Minibinder design against a bacterial Nudix hydrolase domain-containing protein

The surface covered by the binder on this bacterial Nudix hydrolase domain-containing protein included a hydrophobic pocket built largely from strands, a neighboring helix rich in glutamate, and a rim of loops with mixed charges.

Target sequence, possibly one domain of the full protein: MPAVLVYARRSGRVLMIHRDARDQASDYHSGKWNGLGGKCEPDESPRQTAKRELREESGLDLAEESFRPLGVLQFPNFKAHKSEDWLAFVFTVDVPDAAQVLGGPEGSLHWIPDSDVPSLALWKGDALFLPYVLAQRPFIGTIWYEGEEVSRHWIQVLS

Starting minibinder, 94 residues: DDDLDDDDLEDLIERAYRRYKRRASRIINALKRLILRLKKNPKNPRNRRIIKLAKRIIRKLVRIARRFYNKYFKNDPASRFLGVLPGDDDLDDD

Co-folded model of the target and the binder:
Amino acid sequence: MPAVLVYARRSGRVLMIHRDARDQASDYHSGKWNGLGGKCEPDESPRQTAKRELREESGLDLAEESFRPLGVLQFPNFKAHKSEDWLAFVFTVDVPDAAQVLGGPEGSLHWIPDSDVPSLALWKGDALFLPYVLAQRPFIGTIWYEGEEVSRHWIQVLS
Amino acid sequence: DDDLDDDDLEDLIERAYRRYKRRASRIINALKRLILRLKKNPKNPRNRRIIKLAKRIIRKLVRIARRFYNKYFKNDPASRFLGVLPGDDDLDDD
Repeated sequence: MPAVLVYARRSGRVLMIHRDARDQASDYHSGKWNGLGGKCEPDESPRQTAKRELREESGLDLAEESFRPLGVLQFPNFKAHKSEDWLAFVFTVDVPDAAQVLGGPEGSLHWIPDSDVPSLALWKGDALFLPYVLAQRPFIGTIWYEGEEVSRHWIQVLS
Repeated sequence: DDDLDDDDLEDLIERAYRRYKRRASRIINALKRLILRLKKNPKNPRNRRIIKLAKRIIRKLVRIARRFYNKYFKNDPASRFLGVLPGDDDLDDD
């Protein structure tokens, strides 16, 4: 199942979604910070998905060529009841300072300083690869989840 | 009738949600841009009426998505990849 994660960057900050618990009943995502992204549509490349998801979730409409692939993450058996593996293509994109961000529906969008990202309440697997995103180091990896916990991981930096 | 198994039904529900989200997000983003333009002339009574209607539409679209999400997806780790709608949280306070 192909999907994308998009980390929009501006002036030493990264655009993150905070899932506010006030807006939702308790769930896996409540109180967590996340990158933007989503599932690929049929006939859609990962870069096209990254552009579309960023536009839909934040109103930022940036040229497709500005989305830089940074990594690939496999999530084996991510939907265990379907025996379904997920593959996320990780992108970054540099956002012009003048570009206007429109808010997100399930949490507020925030420009988080790169130095503050490690202290956020993240998905446990995200804490494993986000240092490479912040450092702009290409990577490939596999993260095995059991519920909210990471049972195994392997990440290789490509440069 | 048992024509659909649970996996087929789940797939249909997810596709319906993703299609709704895509269409709703385009409408919400267009309405938010309209609100920003109309707020440049806030004394015009027509602009105030249009802003009020646009905010009401946005809130309704977000509530539908929230109900859908809470019913079907909130306890699924894969739902982090369903994306989000632009919210109504920036419409309430001045």

The binder's long first helix ran along charged target residues such as K39, E56 and K79, while its short third helix lay near target H29, F78 and W86. Structures and binding effects alike were computed rather than measured, and they may be mistaken. Each step made substitutions in the baseline, meaning the best binder design up to that point, and was judged against it.

Step 1 tried Y69F+F81H. Y69, in the second helix, grazed target R19, D27 and H29. F81, in the third, sat among target A3, L5, G38, F75, F78, W86 and A88 and shared a backbone hydrogen bond with target K39. The predicted effect was strongly negative. The variant could not be placed reliably on the target, leaving no contacts to interpret. Polar histidine plausibly suited the hydrophobic pocket poorly, although Y69F may have contributed.

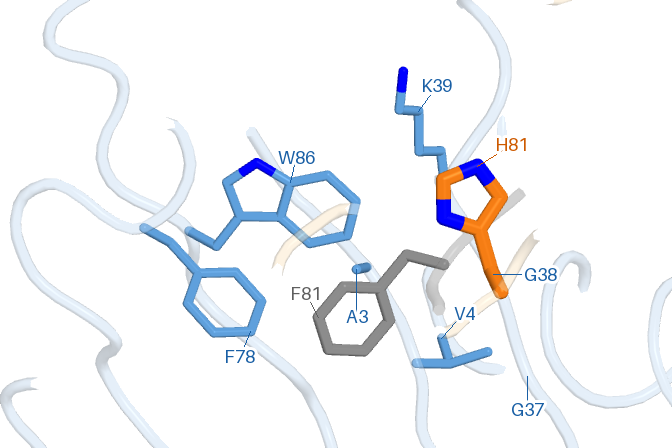
F81H near target A3, F78 and W86, with the old side chain gray, the new one orange and target residues blue. Dashes in these pictures mark polar contacts in a single prediction; some don't hold up in repeat predictions, and the text doesn't count them.

Step 2 made S79G+D90S. S79, in the third helix, hydrogen-bonded to target H29, and D90, in the tail that followed, brushed target G103. The variant was expected to be a stronger binder and became the baseline. G79 gave up that bond, but binder D76 now reached target H29 through its backbone, and S90 rested against target G103. Either local resettling or a less acidic tail could have helped.

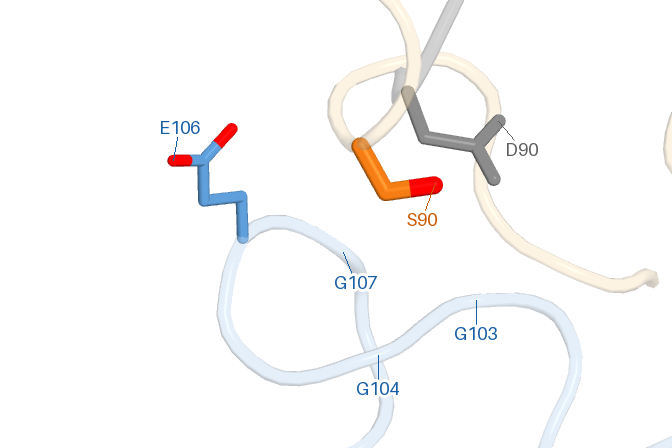
D90S beside target G103, G104, E106 and G107.

Step 3 combined K60R+G83Q+G87S. K60, in the second helix, had no lasting target contact. In the tail, G83 skimmed target R19, G37 and E57, and G87 skimmed target S108. Predicted binding was essentially unchanged, so the baseline stayed. S87 formed hydrogen bonds with target S108, but binder V84 lost its bond to target E57 and binder K21 its salt bridge to target E56. Gains and losses may have cancelled.

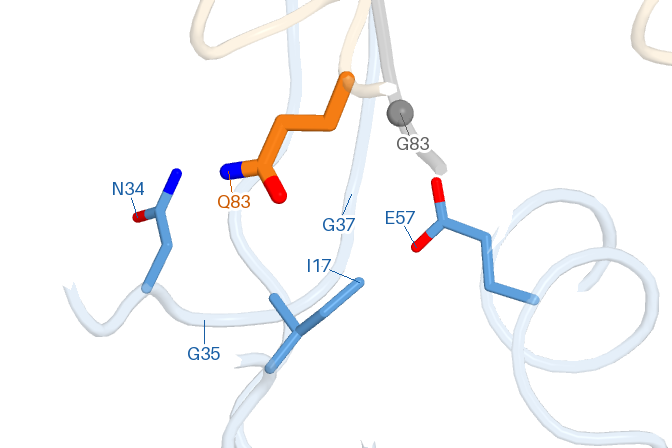
G83Q among target I17, N34, G35 and E57.

Step 4 introduced K21M+N70T+S90R. K21, in the first helix, formed salt bridges with target E53, E56 and E57. N70, in the second, lightly touched target Q24, and S90 lay against target G103. A weaker binder was expected, and the set was dropped. Neither M21 nor T70 held a target contact, and R90 only grazed target E106. Removing a positive charge from the glutamate cluster was a likely cost, though it was not tested alone.

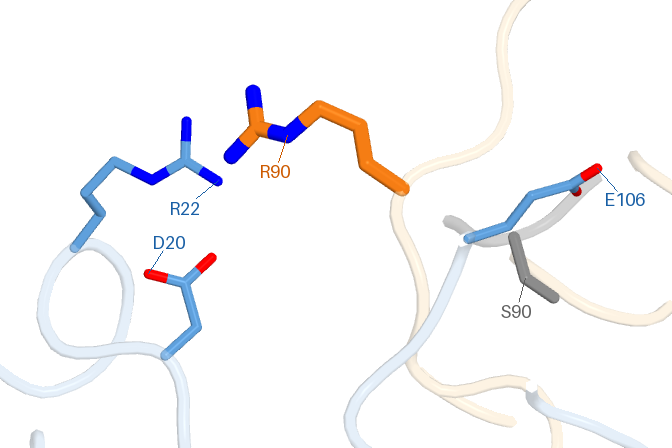
S90R near target D20, R22 and E106, with the old binder laid onto the new pose.

Step 5 paired D8E+G87S. D8, in the first helix, made no persistent contact, while G87 just reached target S108. The predicted effect was neutral, and neither was kept. S87 settled against target G107 and hydrogen-bonded to target S108, while binder V84 lost its contacts with target I17 and E57. The tail appeared to trade one attachment for another.

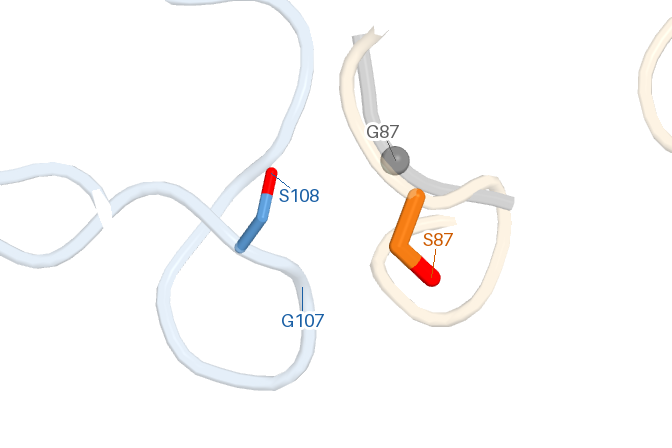
G87S beside target G107 and S108.

Step 6 tested N70D+G83Q+L85P. The old contacts were all faint: N70 with target Q24, G83 with target R19, G37 and E57, and tail residue L85 with target S108. The predicted effect was positive, and all three were carried forward. D70 formed a salt bridge with target R19, despite lying near acidic target D27. P85 had no stable contact, but its neighbor P86 now met target L109. Since G83Q had been part of a neutral set, the new charge pair or a tail stiffened by proline seemed the likelier cause.

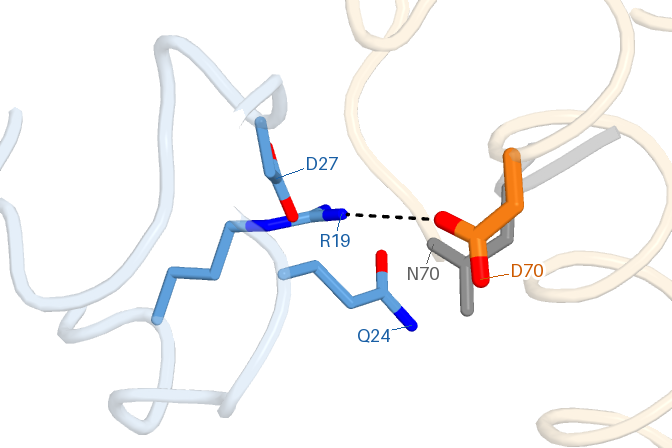
N70D with target R19, Q24 and D27.

Step 7 made F81Y+V84I. F81 occupied the hydrophobic pocket, and V84, in the tail, brushed target R19. This design was expected to be a weaker binder and was set aside. Y81 remained in the pocket but lost contact with target A88 and the backbone bond to target K39. I84 leaned on target R19, whose salt bridge with binder D70 disappeared. The pocket may have accommodated the added hydroxyl poorly, or the broken charge pair may have mattered.

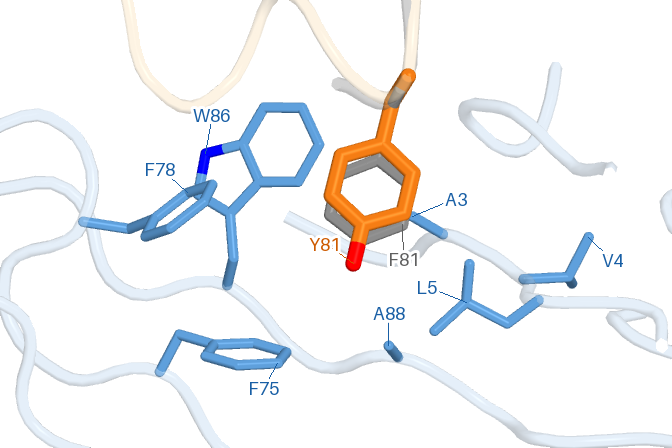
F81Y among target A3, L5, F78, W86 and A88.

Step 8 tried N44D+R80P. N44 sat in a loop without regular target contact. R80, in the third helix, hydrogen-bonded to target N34, lay against target F78 and W123, and formed a salt bridge with target D126. A much weaker binder was predicted. P80 still touched target H29, N34 and W123 but made neither polar interaction, and binder A78 lost its backbone bond to target F78. Proline probably cost both the charge pair and the local backbone geometry.

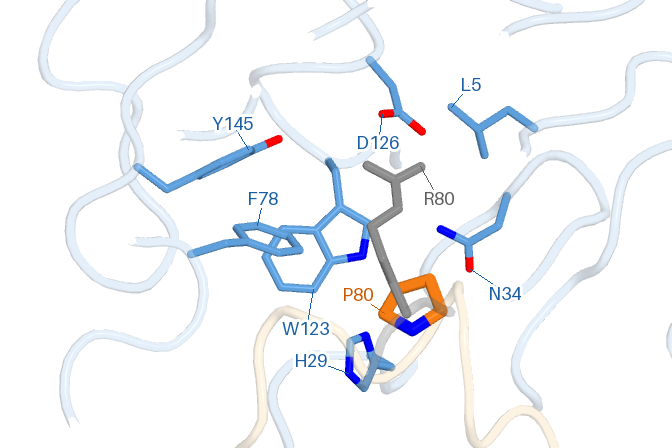
R80P near target H29, N34, W123 and D126.

Step 9 combined E10H+R80D+P86K. E10, in the first helix, paired with target K79, R80 paired with target D126, and P86 rested on target E57 and L109. The predicted effect was large and negative, even though new contacts formed. H10 met target H81, K86 paired with target D20, and D80 paired with target R19 while hydrogen-bonding to target H29, N34 and W123. These apparently could not replace the original interactions, and an acid near target D126 may have been unfavorable in itself.

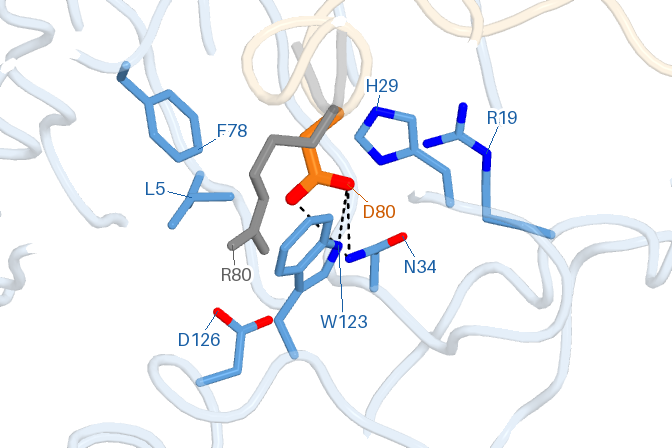
R80D with target R19, H29, N34, W123 and D126.

Step 10 introduced N29V+R33I+F81V. In the first helix, N29 hydrogen-bonded to the backbone of target R55 and E56, and both N29 and R33 touched target L102. F81 sat in the pocket. The result was expected to be a far weaker binder. V29 lost those hydrogen bonds, I33 hardly reached target L102, and V81 retained only target G38 and W86 as partners. Valine was probably too small to fill the pocket, though the helix substitutions could have shared the blame.

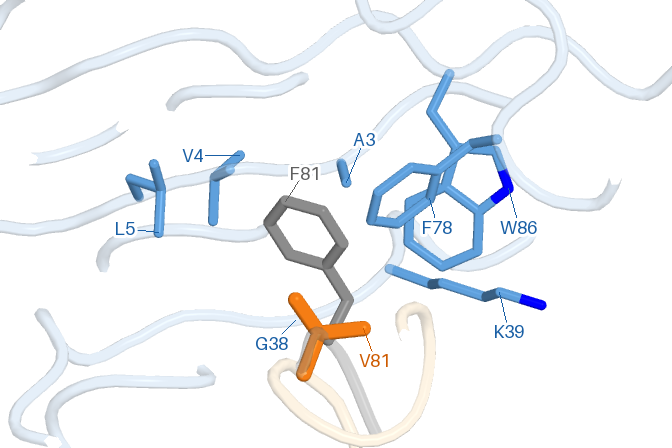
F81V among target A3, L5, G38, F78 and W86.

Step 11 tested N75L+R80G+D89Q. Loop residue N75 touched target S26, R80 engaged target N34, F78, W123 and D126, and tail residue D89 lay on target E106 and G107. The effect on predicted binding was sharply negative. L75 and Q89 preserved their predecessors' contacts, but G80 offered only a backbone bond to target H29. Binder A78 and F81 also lost their backbone bonds to the target, suggesting that the arginine had helped seat the whole third helix.

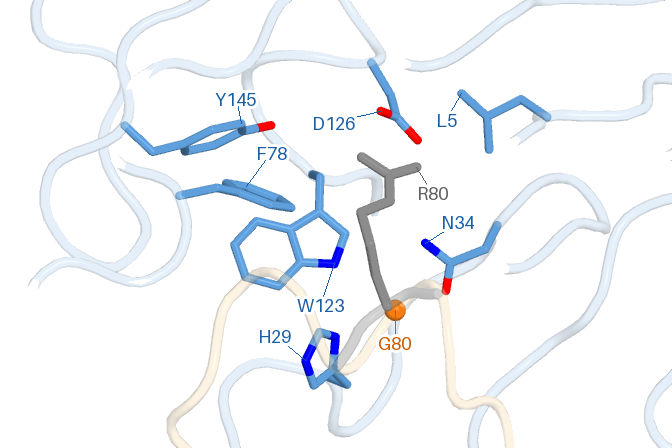
R80G near target H29, N34, W123 and D126.

Step 12 made K52R+G87S+D88E, still on the baseline from step 6. K52, in the second helix, had no consistent partner. G87 grazed target S108, and D88 grazed target G104, E106 and G107. A stronger binder was expected, and this became the new baseline. R52 remained unengaged, while S87 hydrogen-bonded to target S108 and E88 lay on target G103 and bonded to the backbone of target G104. Binder S90 gained a backbone bond to target E106. Earlier sets containing G87S had been neutral, so glutamate's longer reach, perhaps together with the serine, may have secured the tail.

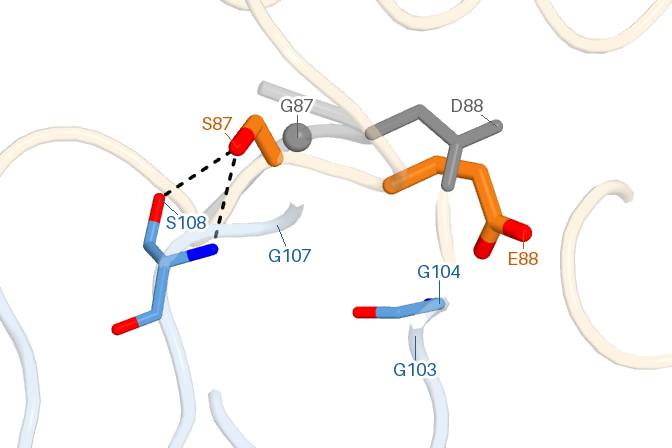
D88E and G87S along target G103, G104, G107 and S108.

Step 13 tried R18E+R66Y+E88D. R18, in the first helix, paired with target E41 and touched target K39. R66, in the second, pressed against target R19 and R22, and E88 held target G103 and G104. The predicted effect was negative, leaving the baseline in place. E18 lost the salt bridge, Y66 touched only target R19, and D88 lost the bond between its backbone and that of target G104. Any relief from separating positive charges was apparently outweighed.

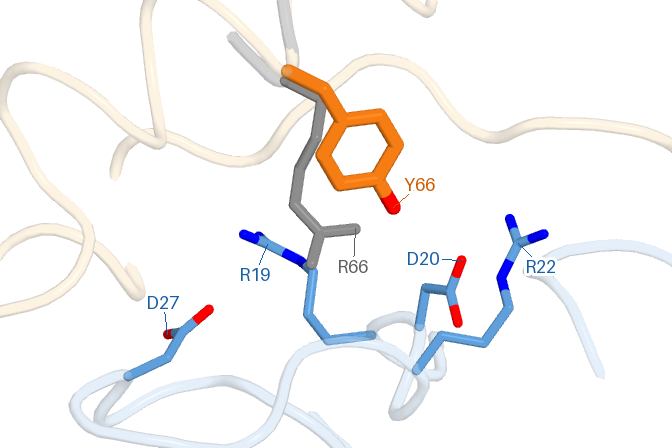
R66Y beside target R19, D20, R22 and D27.

Step 14 combined K21R+R33Q+D76Y. K21 paired with target E53 and E57, and R33 bonded to the backbone of target G59. D76, in the loop before the third helix, paired with target K79 and hydrogen-bonded to target H29 and A80. The variant was expected to be a weaker binder. R21 held no contact despite keeping the charge, Q33 lost the bond to target G59, and Y76 exchanged its salt bridge for a hydrogen bond and left target A80. The missing charge pairs offered a plausible explanation.

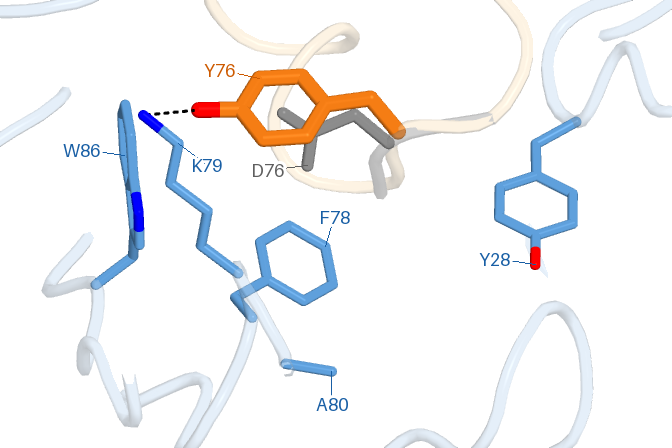
D76Y near target Y28, F78, K79 and A80.

Step 15 introduced R22I+N29Y+D70N. Binder R22, in the first helix, formed a salt bridge with target E56, N29 bonded to the backbone of target R55 and E56, and D70 paired with target R19. The predicted effect was severely negative. No dependable arrangement of the complex emerged, so contacts could not explain the result. Removing charge pairs while putting a bulky ring against the target's helix may have been too disruptive.

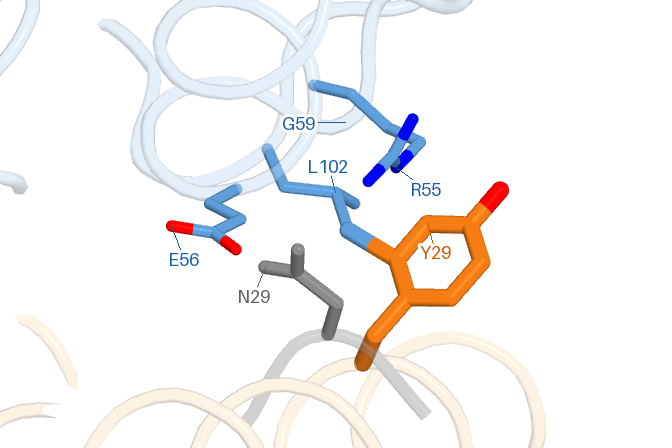
N29Y beside target R55, E56, G59 and L102.

Step 16 tested E14D+R66Q+R80F. E14, in the first helix, bridged target K39 and K79, R66 touched target R19 and R22, and R80 engaged target N34, F78, W123 and D126. This was expected to be a much weaker binder. F80 fitted against target L5 and W123 but could not form a salt bridge. The shorter D14 reached only target K39, Q66 hydrogen-bonded to target R22, and binder D70 lost its pairing with target R19. Aromatic bulk seemed a poor replacement for arginine, although the other losses clouded the comparison.

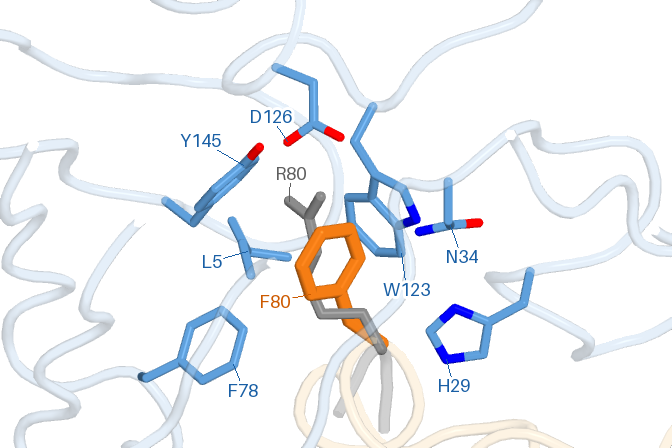
R80F among target L5, N34, W123 and D126.

Step 17 paired K32Q+E88D. K32, in the first helix, lay on target L102 and G103, and E88 touched target G103 and bonded to target G104. The predicted effect was negative, and the pair was not kept. Q32 gained a hydrogen bond to the backbone of target G103, but D88 only skimmed target E106 and G107. As in step 13, the shorter acid may have loosened the tail.

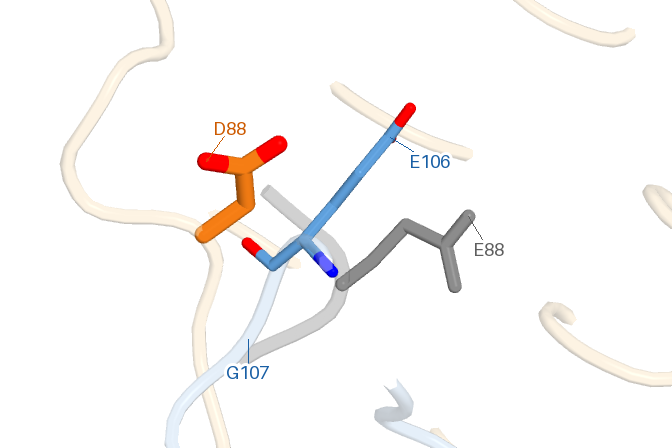
E88D near target E106 and G107, with the old binder laid onto the new pose.

The best design overall was the baseline from step 12, carrying K52R+N70D+S79G+G83Q+L85P+G87S+D88E+D90S. It was expected to be a far stronger binder than the starting design, and its interface was predicted with confidence.

Final sequence: DDDLDDDDLEDLIERAYRRYKRRASRIINALKRLILRLKKNPKNPRNRRIIRLAKRIIRKLVRIARRFYDKYFKNDPAGRFLQVPPSEDSLDDD

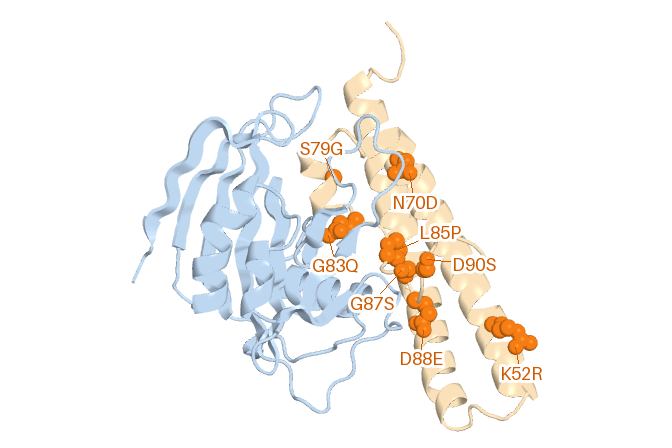
The whole final complex, with the target pale blue, the binder pale orange and side chains that differ from the start shown as orange spheres.

The predictions favored a binder anchored by R80 and F81. Position 81 appeared to need a large, nonpolar ring for the pocket around target L5, F78 and W86, and position 80 a long, positive side chain that could lie against target W123 and reach target D126. Around this core, they favored complementary charges: binder E10, E14 and D76 near target K79, binder K21 at the target's glutamate cluster, and binder D70 at target R19. They also favored a small hydrogen-bonding residue at position 29, and a tail in which S87 and E88 bonded to the target stretch from G103 to S108.

Substitutions always came in groups, so these preferences remained inferences. The predictions argued against histidine, tyrosine or valine at position 81, proline, aspartate, glycine or phenylalanine at 80, methionine or arginine at 21, and aspartate in place of E88. The predicted gains came from keeping the core intact and refining the lightly engaged positions around it.